Q: What is the target, and where does the binder sit?

A: It is a Myxococcales protein containing a thiol:disulfide interchange protein DsbD N-terminal domain. The site consists mostly of strands, with many arginines among its polar and hydrophobic residues.

Q: The target sequence is: MLAPAAAAHALAVLLAAQQLGLGFDGRVQVTSPSPLPVGAQGELSVTILDTPAEVTTLSVRLRSTQVVLPENRLSARDVVDPQASQPRVRARFQAPKVPGRYEVQGLVEYVTCDAERCRPRRSQVVWVVEATAAVGTP

The starting binder, a nanobody numbered sequentially rather than by an antibody scheme, is: QVQLQESGGGLVQAGGSLRLSCAASGSVISRATLTWYRQAPGKQREWVATMAPAGITAYASSVEGRFTLSRDNAKNTVYLQMNSLKPEDTAVYYCNLSLDFDEYWGQGTQVTVSS

Co-folded model of the target and the binder:
């Protein structure tokens, strides 16, 4: 499997991604995509576990140094099922052309309400994108 | 780096009006989420209103119908028009701007509503 030092780095990244995947307050959920070949297109998503009272204020911003993000500013228009109680937003990406592990950072903003009070939420998340070589190499 | 400057606060009698301004450095208002908060002495900071990048607005129930957000892109400024003010609206009002992955705060402007 992984070399001991590489396994330690992979575990640390996995733990950080799991923590960031739930946001700082645990109100959003991300799932990193499965590994895909260099240059391949894929999708990443985030689900807002709250039920936003004001879904129209939903904003998802994406950022990466090396993962290509054709759409890096998403809104309520990009919700997969507008009738779902937990909205999910998907974004397309293209994996880098060099094998490796890369990050996409996300900022999810929305307003949620309970019976007496509304409040804005701001959750930072990270997806891990693993780009693999198309043909085996040493 | 975005800098924010609030203005327009002051002392007003109940039922009066004030317009707060949040001026931003640079032409960033249309790409940012801008939020007004307020904090009265001894209380936690309270959300007042938000303008999303597309210009869609949301308001706390305590101010809905009385407060209105608007923006002027030429002046790089967002306004909070506050009508029918009540003593419970007394607070320091802060503007917050979320642009990309950065968050910026103004220093606040005092609003005092006397009965």
């Amino acid at each position: 499997m992984l070399a001991p030092a590489a396994a330690a780095h992979a575990l640390a990244v996995l733990l950080a991604a799991q923590q960031l995947g739930l946001g700082f307050d645990g109100r959003v959920q991300v799932t990193s995509p499965s590994p895909l070949p260099v240059g391949a297109q894929g999708e990443l998503s985030v689900t807002i576990l709250d039920t936003p009272a004001e879904v129209t204020t939903l904003s998802v911003r994406l950022r990466s140094t090396q993962v290509v993000l054709p759409e890096n500013r998403l809104s309520a228009r990009d919700v997969v099922d507008p009738q779902a109680s937990q909205p999910r937003v998907r974004a397309r990406f293209q994996a880098p052309k060099v094998p490796g592990r890369y990050e996409v950072q996300g900022l999810v903003e929305y307003v949620t309400c309970d019976a007496e009070r509304c409040r804005p939420r701001r959750s930072q998340v990270v997806w891990v994108v693993e780009a693999t070589a198309a043909v085996g190499t040493p | 780096q975005v800098q924010l400057q609030e203005s327009g606060g002051g002392l007003v009698q109940a039922g009066g009006s004030l317009r707060l301004s949040c001026a931003a450095s640079g032409s960033v208002i249309s790409r940012a989420t801008l939020t007004w908060y307020r904090q009265a002495p001894g209380k936690q900071r309270e959300w007042v209103a938000t303008m999303a990048p597309a210009g869609i607005t949301a308001y706390a129930s305590s101010v809905e119908g009385r407060f209105t957000l608007s923006r002027d892109n030429a002046k790089n400024t967002v306004y909070l028009q506050m009508n029918s003010l009540k003593p419970e609206d007394t607070a320091v009002y802060y503007c917050n701007l979320s642009l990309d992955f950065d968050e910026y705060w103004g220093q606040g402007t005092q609003v005092t509503v006397s009965s």

How should I read the results?

A: All structures and outcomes here are computed predictions, plausible but untested by experiment. Each step mutates the current lead, the best design so far, and is compared with it.

Q: Tell me if A52→T with F101→D compromises binding.

A: Yes, predicted binding is badly compromised. The binder's A52, in CDR2, only grazes target T57, but F101, in CDR3, rests against target R61, L62, R63, Q105, G106 and L107. The variant has no reliable placement. Replacing that broad aromatic contact with a small charged group is the likelier cause, though the mutations are not separated.

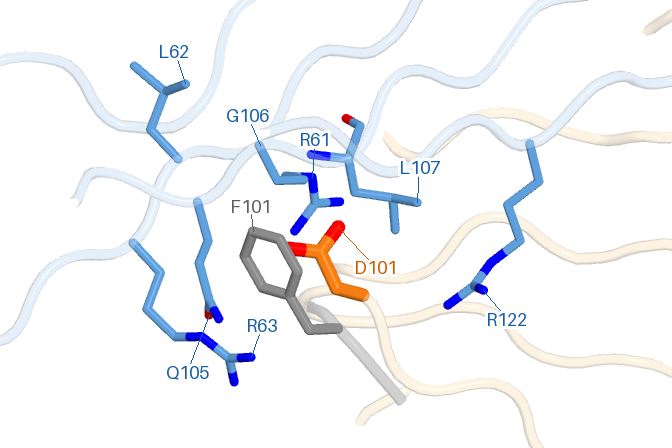
F101→D on the earlier pose, with the old side chain gray, the new one orange, and target residues including R61, R63 and L107 blue. Only one of the repeated predictions is pictured each time, with dashes for its possible hydrogen bonds; the text goes by what most predictions agree on, which may be fewer bonds.

Q: Can I order I29→V with A32→S without worrying about losing binding?

A: Yes, binding is predicted to improve greatly, and this becomes the current lead. In CDR1, neither I29 nor V29 makes lasting contact, and S32 gives up A32's faint touch on target R61. The contacts do not explain the gain; an effect on loop shape is one possibility.

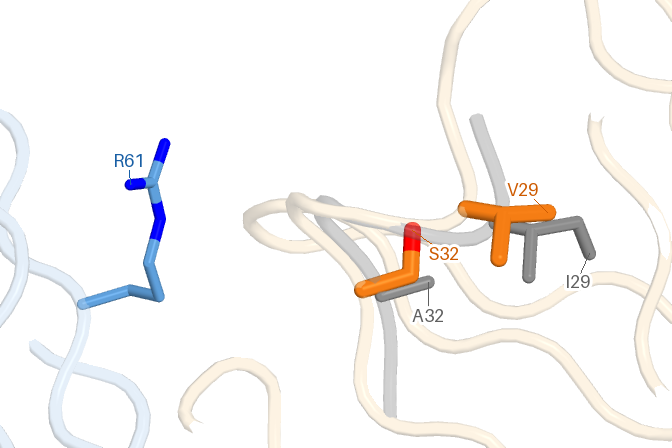
A32→S and I29→V, with target R61.

Q: Does P53→G with S98→A bring stronger binding than the current lead's?

A: No, modelled binding weakens sharply. The binder's P53, in CDR2, only brushes target S59, while S98, in CDR3, hydrogen-bonds to target E109 and R122. No dependable complex emerges for the variant. Alanine lacks the hydroxyl for those bonds, and glycine may also loosen CDR2.

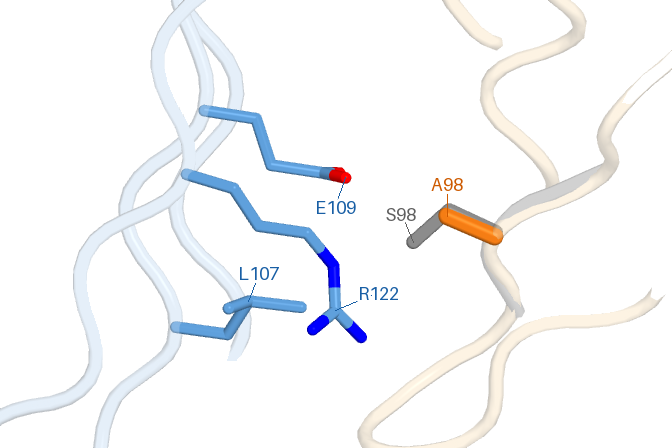
S98→A on the earlier pose, with target L107, E109 and R122.

Q: Tell me if P53→Y with D100→Y hurts binding.

A: Yes, expected binding falls steeply. The binder's D100, in CDR3, forms a salt bridge with target R61, which neutral tyrosine cannot replace. The other tyrosine adds bulk near target S59. Either could explain why the variant finds no convincing pose.

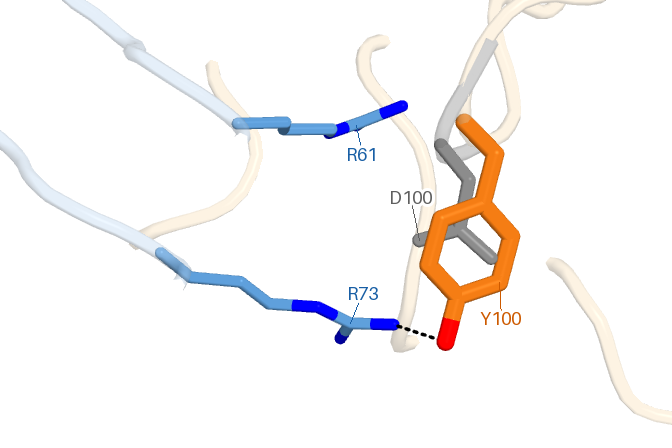
D100→Y, with target R61 and R73.

Q: Is A58→K with D102→A safe to order?

A: No, predicted binding drops a long way. In CDR2, A58 skims target T57, whereas K58 lies against target E54, T57 and V111. In CDR3, D102 and A102 both just reach target R122. The added contact does not explain the loss, but both mutations make the binder more positive, which may suit an arginine-rich site poorly.

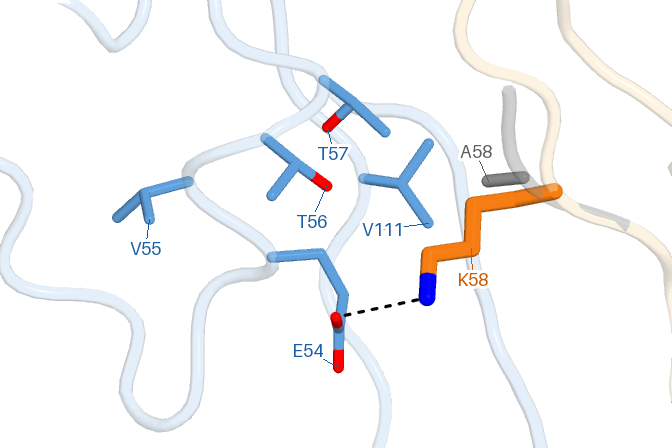
A58→K, with target E54, T57 and V111.

Q: Do the binder mutations T57→L and S98→W strengthen binding?

A: No, computed binding is far weaker. The binder's T57, in CDR2, makes only marginal contact with the target's own T57. Tryptophan removes the serine hydroxyl that bonds to target E109 and R122, and is probably too large for that space. The variant cannot be placed reliably, so crowding remains an inference.

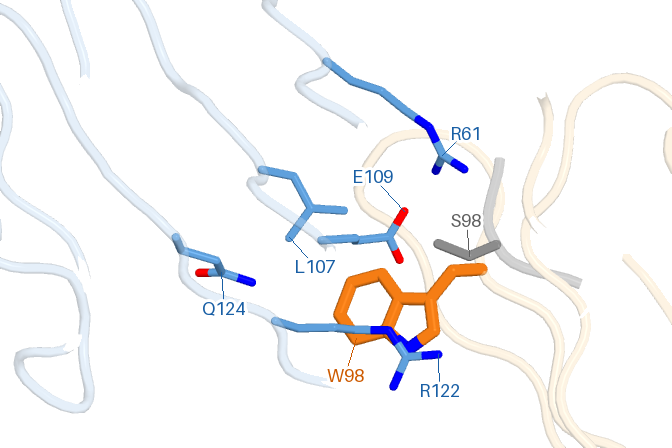
S98→W, with target L107, E109 and R122.

Q: Tell me if D100→Y with F101→E compromises binding.

A: Yes, severely, according to the prediction. The mutations remove both the acid paired with target R61 and the ring lying against target Q105 to L107. No trustworthy pose remains, so an acid one position along apparently cannot compensate.

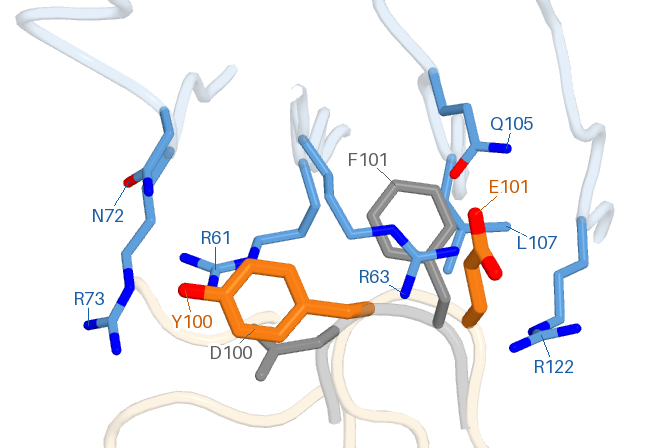
F101→E and D100→Y on the earlier pose, with target R61, R63, R73 and L107.

Q: Can I order R31→S with A58→Q and keep binding?

A: No, binding is expected to drop heavily. The binder's R31, in CDR1, leans on target R73 despite the like charges of R73 and R61, while A58 hardly meets target T57. The variant has no clear placement. Arginine's packing may outweigh its repulsion, or binder position 58 may need to stay small, since the lysine variant also fares badly.

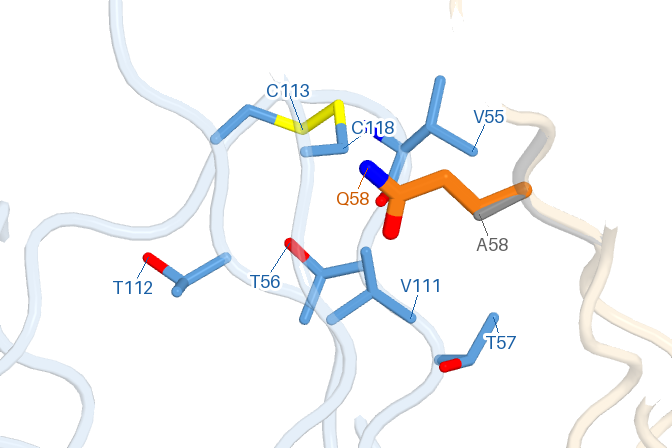
A58→Q on the earlier pose, with target T56, T57 and V111.

Q: Does T50→S with D100→E bind more strongly than the current lead?

A: No, predicted binding weakens. The binder takes a different pose, with E100 forming a salt bridge to target R63 where D100 pairs with R61. In CDR2, T50's light contacts with target T57 and P120 give way to equally light ones between S50 and target V68, L69 and P70. Both mutations are conservative, and which drives the shift is unclear.

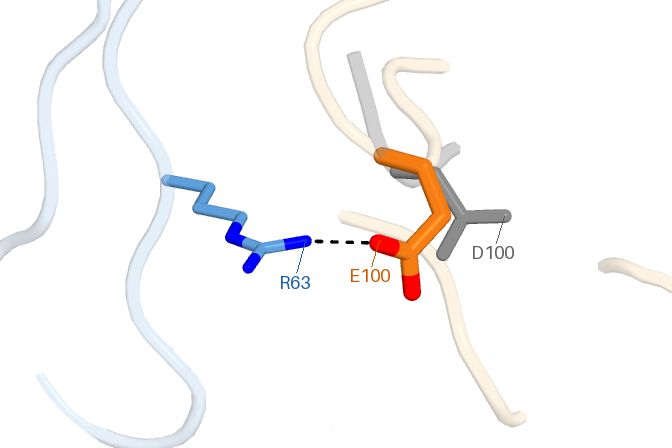
D100→E, with the old binder laid onto the new pose, beside target R63.

Q: Tell me if I56→D with T57→I in the binder compromises binding.

A: It doesn't; it strengthens predicted binding, and both CDR2 mutations join the current lead. D56 sits against target T56 as I56 does, and I57 brushes target T56 as well as T57. Elsewhere, the binder's R31 gains a backbone hydrogen bond to target R73. Extra negative charge may suit this site, but neither mutation can be credited alone.

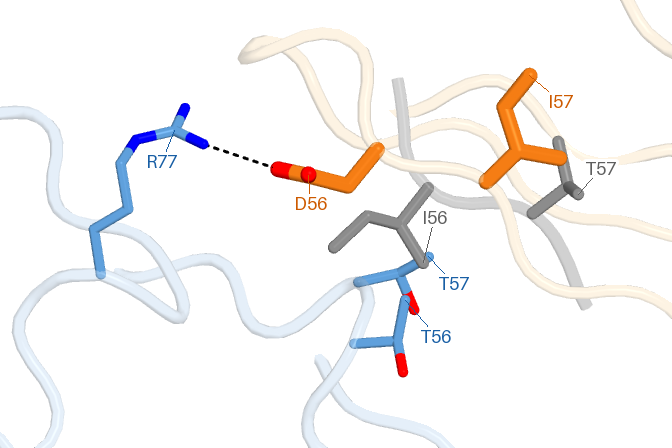
I56→D and T57→I, with target T56, T57 and R77.

Q: Can I order F101→Y with E103→T without losing binding?

A: No, modelled binding drops substantially. Y101 keeps most of the ring's packing and adds hydrogen bonds to the backbone of target R61, Q105, G106 and L107, plus a backbone hydrogen bond with R122. Also in CDR3, T103 still touches target R122 but loses E103's salt bridge to it. That loss, or the cost of burying a hydroxyl, may outweigh the new bonds.

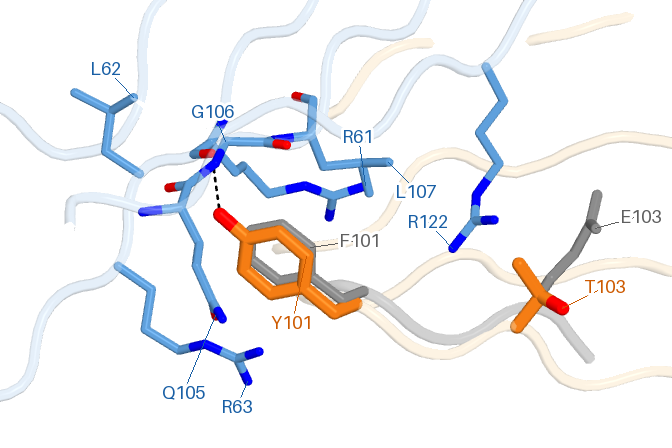
F101→Y and E103→T, with target R61, Q105, G106, L107 and R122.

Q: Does T33→I with F101→E produce stronger binding?

A: No, it is predicted to be much weaker. The binder's T33, in CDR1, packs against target E109 and hydrogen-bonds to it. Isoleucine cannot make that bond, and glutamate puts a charge where F101's ring sits. Both plausibly contribute to the lack of a credible pose.

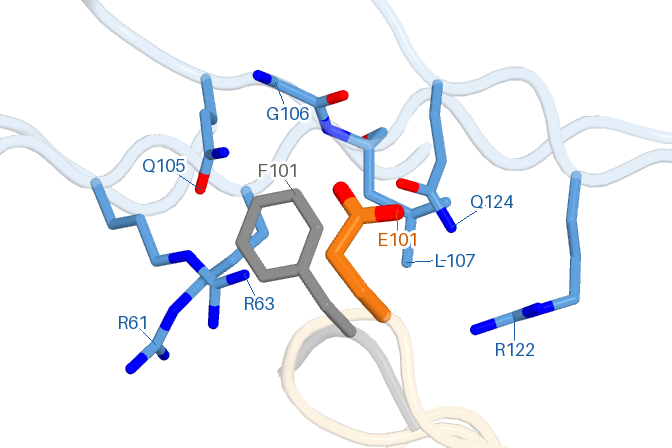
F101→E on the earlier pose, with target R61, R63, Q105 and L107.

Q: Tell me if T33→H with F101→T harms binding.

A: Yes, computed binding suffers greatly. H33 stays against target E109 but hydrogen-bonds to the backbone of target T57 instead. T101 only grazes target R63, L107 and R122, and seems too small to replace the ring. The binder's R31 gains a backbone hydrogen bond to target R61 and its T50 meets target V111, but its D56 leaves target T56 and its E103 loses the salt bridge to target R122.

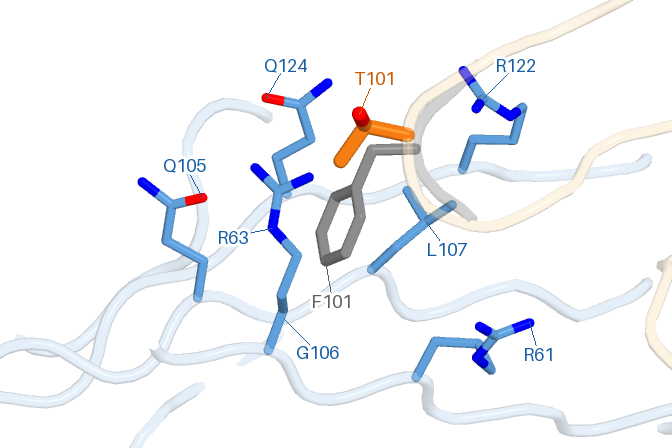
F101→T, with target R63, L107 and R122.

Q: Can I safely order D100→E with D102→N?

A: Yes, predicted binding holds about steady, though the current lead stays as it is. E100 keeps the salt bridge to target R61, and N102, like D102, scarcely contacts target R122. Either acid appears workable at binder position 100 in this design.

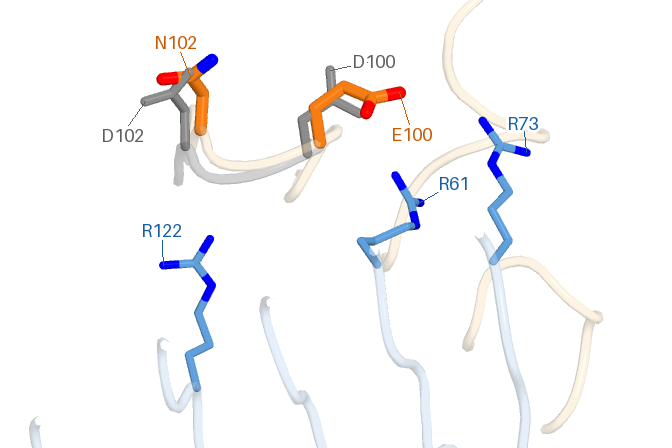
D100→E and D102→N, with target R61, R73 and R122.

Q: Does T33→I with D56→I improve on the current lead?

A: No, expected binding weakens greatly. The binder loses the hydroxyl that bonds to target E109 and the aspartate resting on target T56, and its placement becomes uncertain. Earlier leads carry I56, so T33→I is the stronger suspect, although the reversion may also cost something.

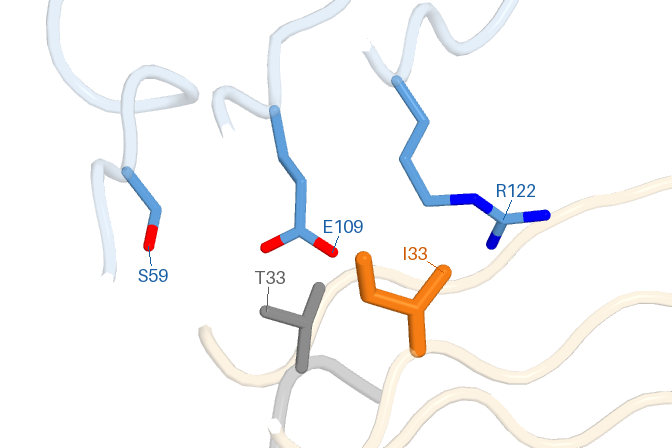
T33→I, with target S59, E109 and R122.

Q: Which design is best overall?

A: The one carrying I29→V, A32→S, I56→D and T57→I. It is predicted to bind far better than the start, with a confidently modelled interface.

Its sequence is: QVQLQESGGGLVQAGGSLRLSCAASGSVVSRSTLTWYRQAPGKQREWVATMAPAGDIAYASSVEGRFTLSRDNAKNTVYLQMNSLKPEDTAVYYCNLSLDFDEYWGQGTQVTVSS

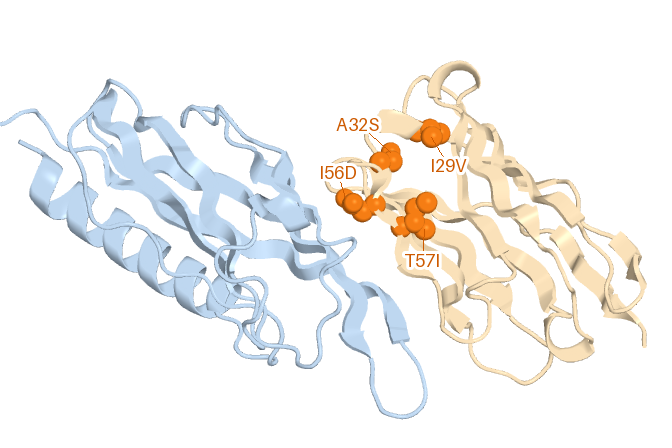
The whole final complex, with the target pale blue, the binder pale orange, and side chains that differ from the start as orange spheres.

Q: What does this target want from a binder?

A: The predictions favor small hydroxyl side chains at binder positions 33 and 98, both bonding to target E109, with S98 also reaching R122. They favor phenylalanine at 101 against target R61, R63 and Q105 to L107, flanked by acids at 100 and 103 that pair with target R61 and R122.

Around that core, the binder's R31, A52 and D56 rest on target R73, T57 and T56, respectively. The unmutated framework contributes too: Y37 and W47 cover the target's P120 region, and Q44 hydrogen-bonds to target R117. In the binder, V29 with S32 and D56 with I57 are favored as pairs.

The predictions argue against small or charged replacements for F101, losing the hydroxyl at 33 or 98, removing the salt-bridging acids, and enlarging A58. Because every mutation comes with a partner, these individual preferences remain inferences.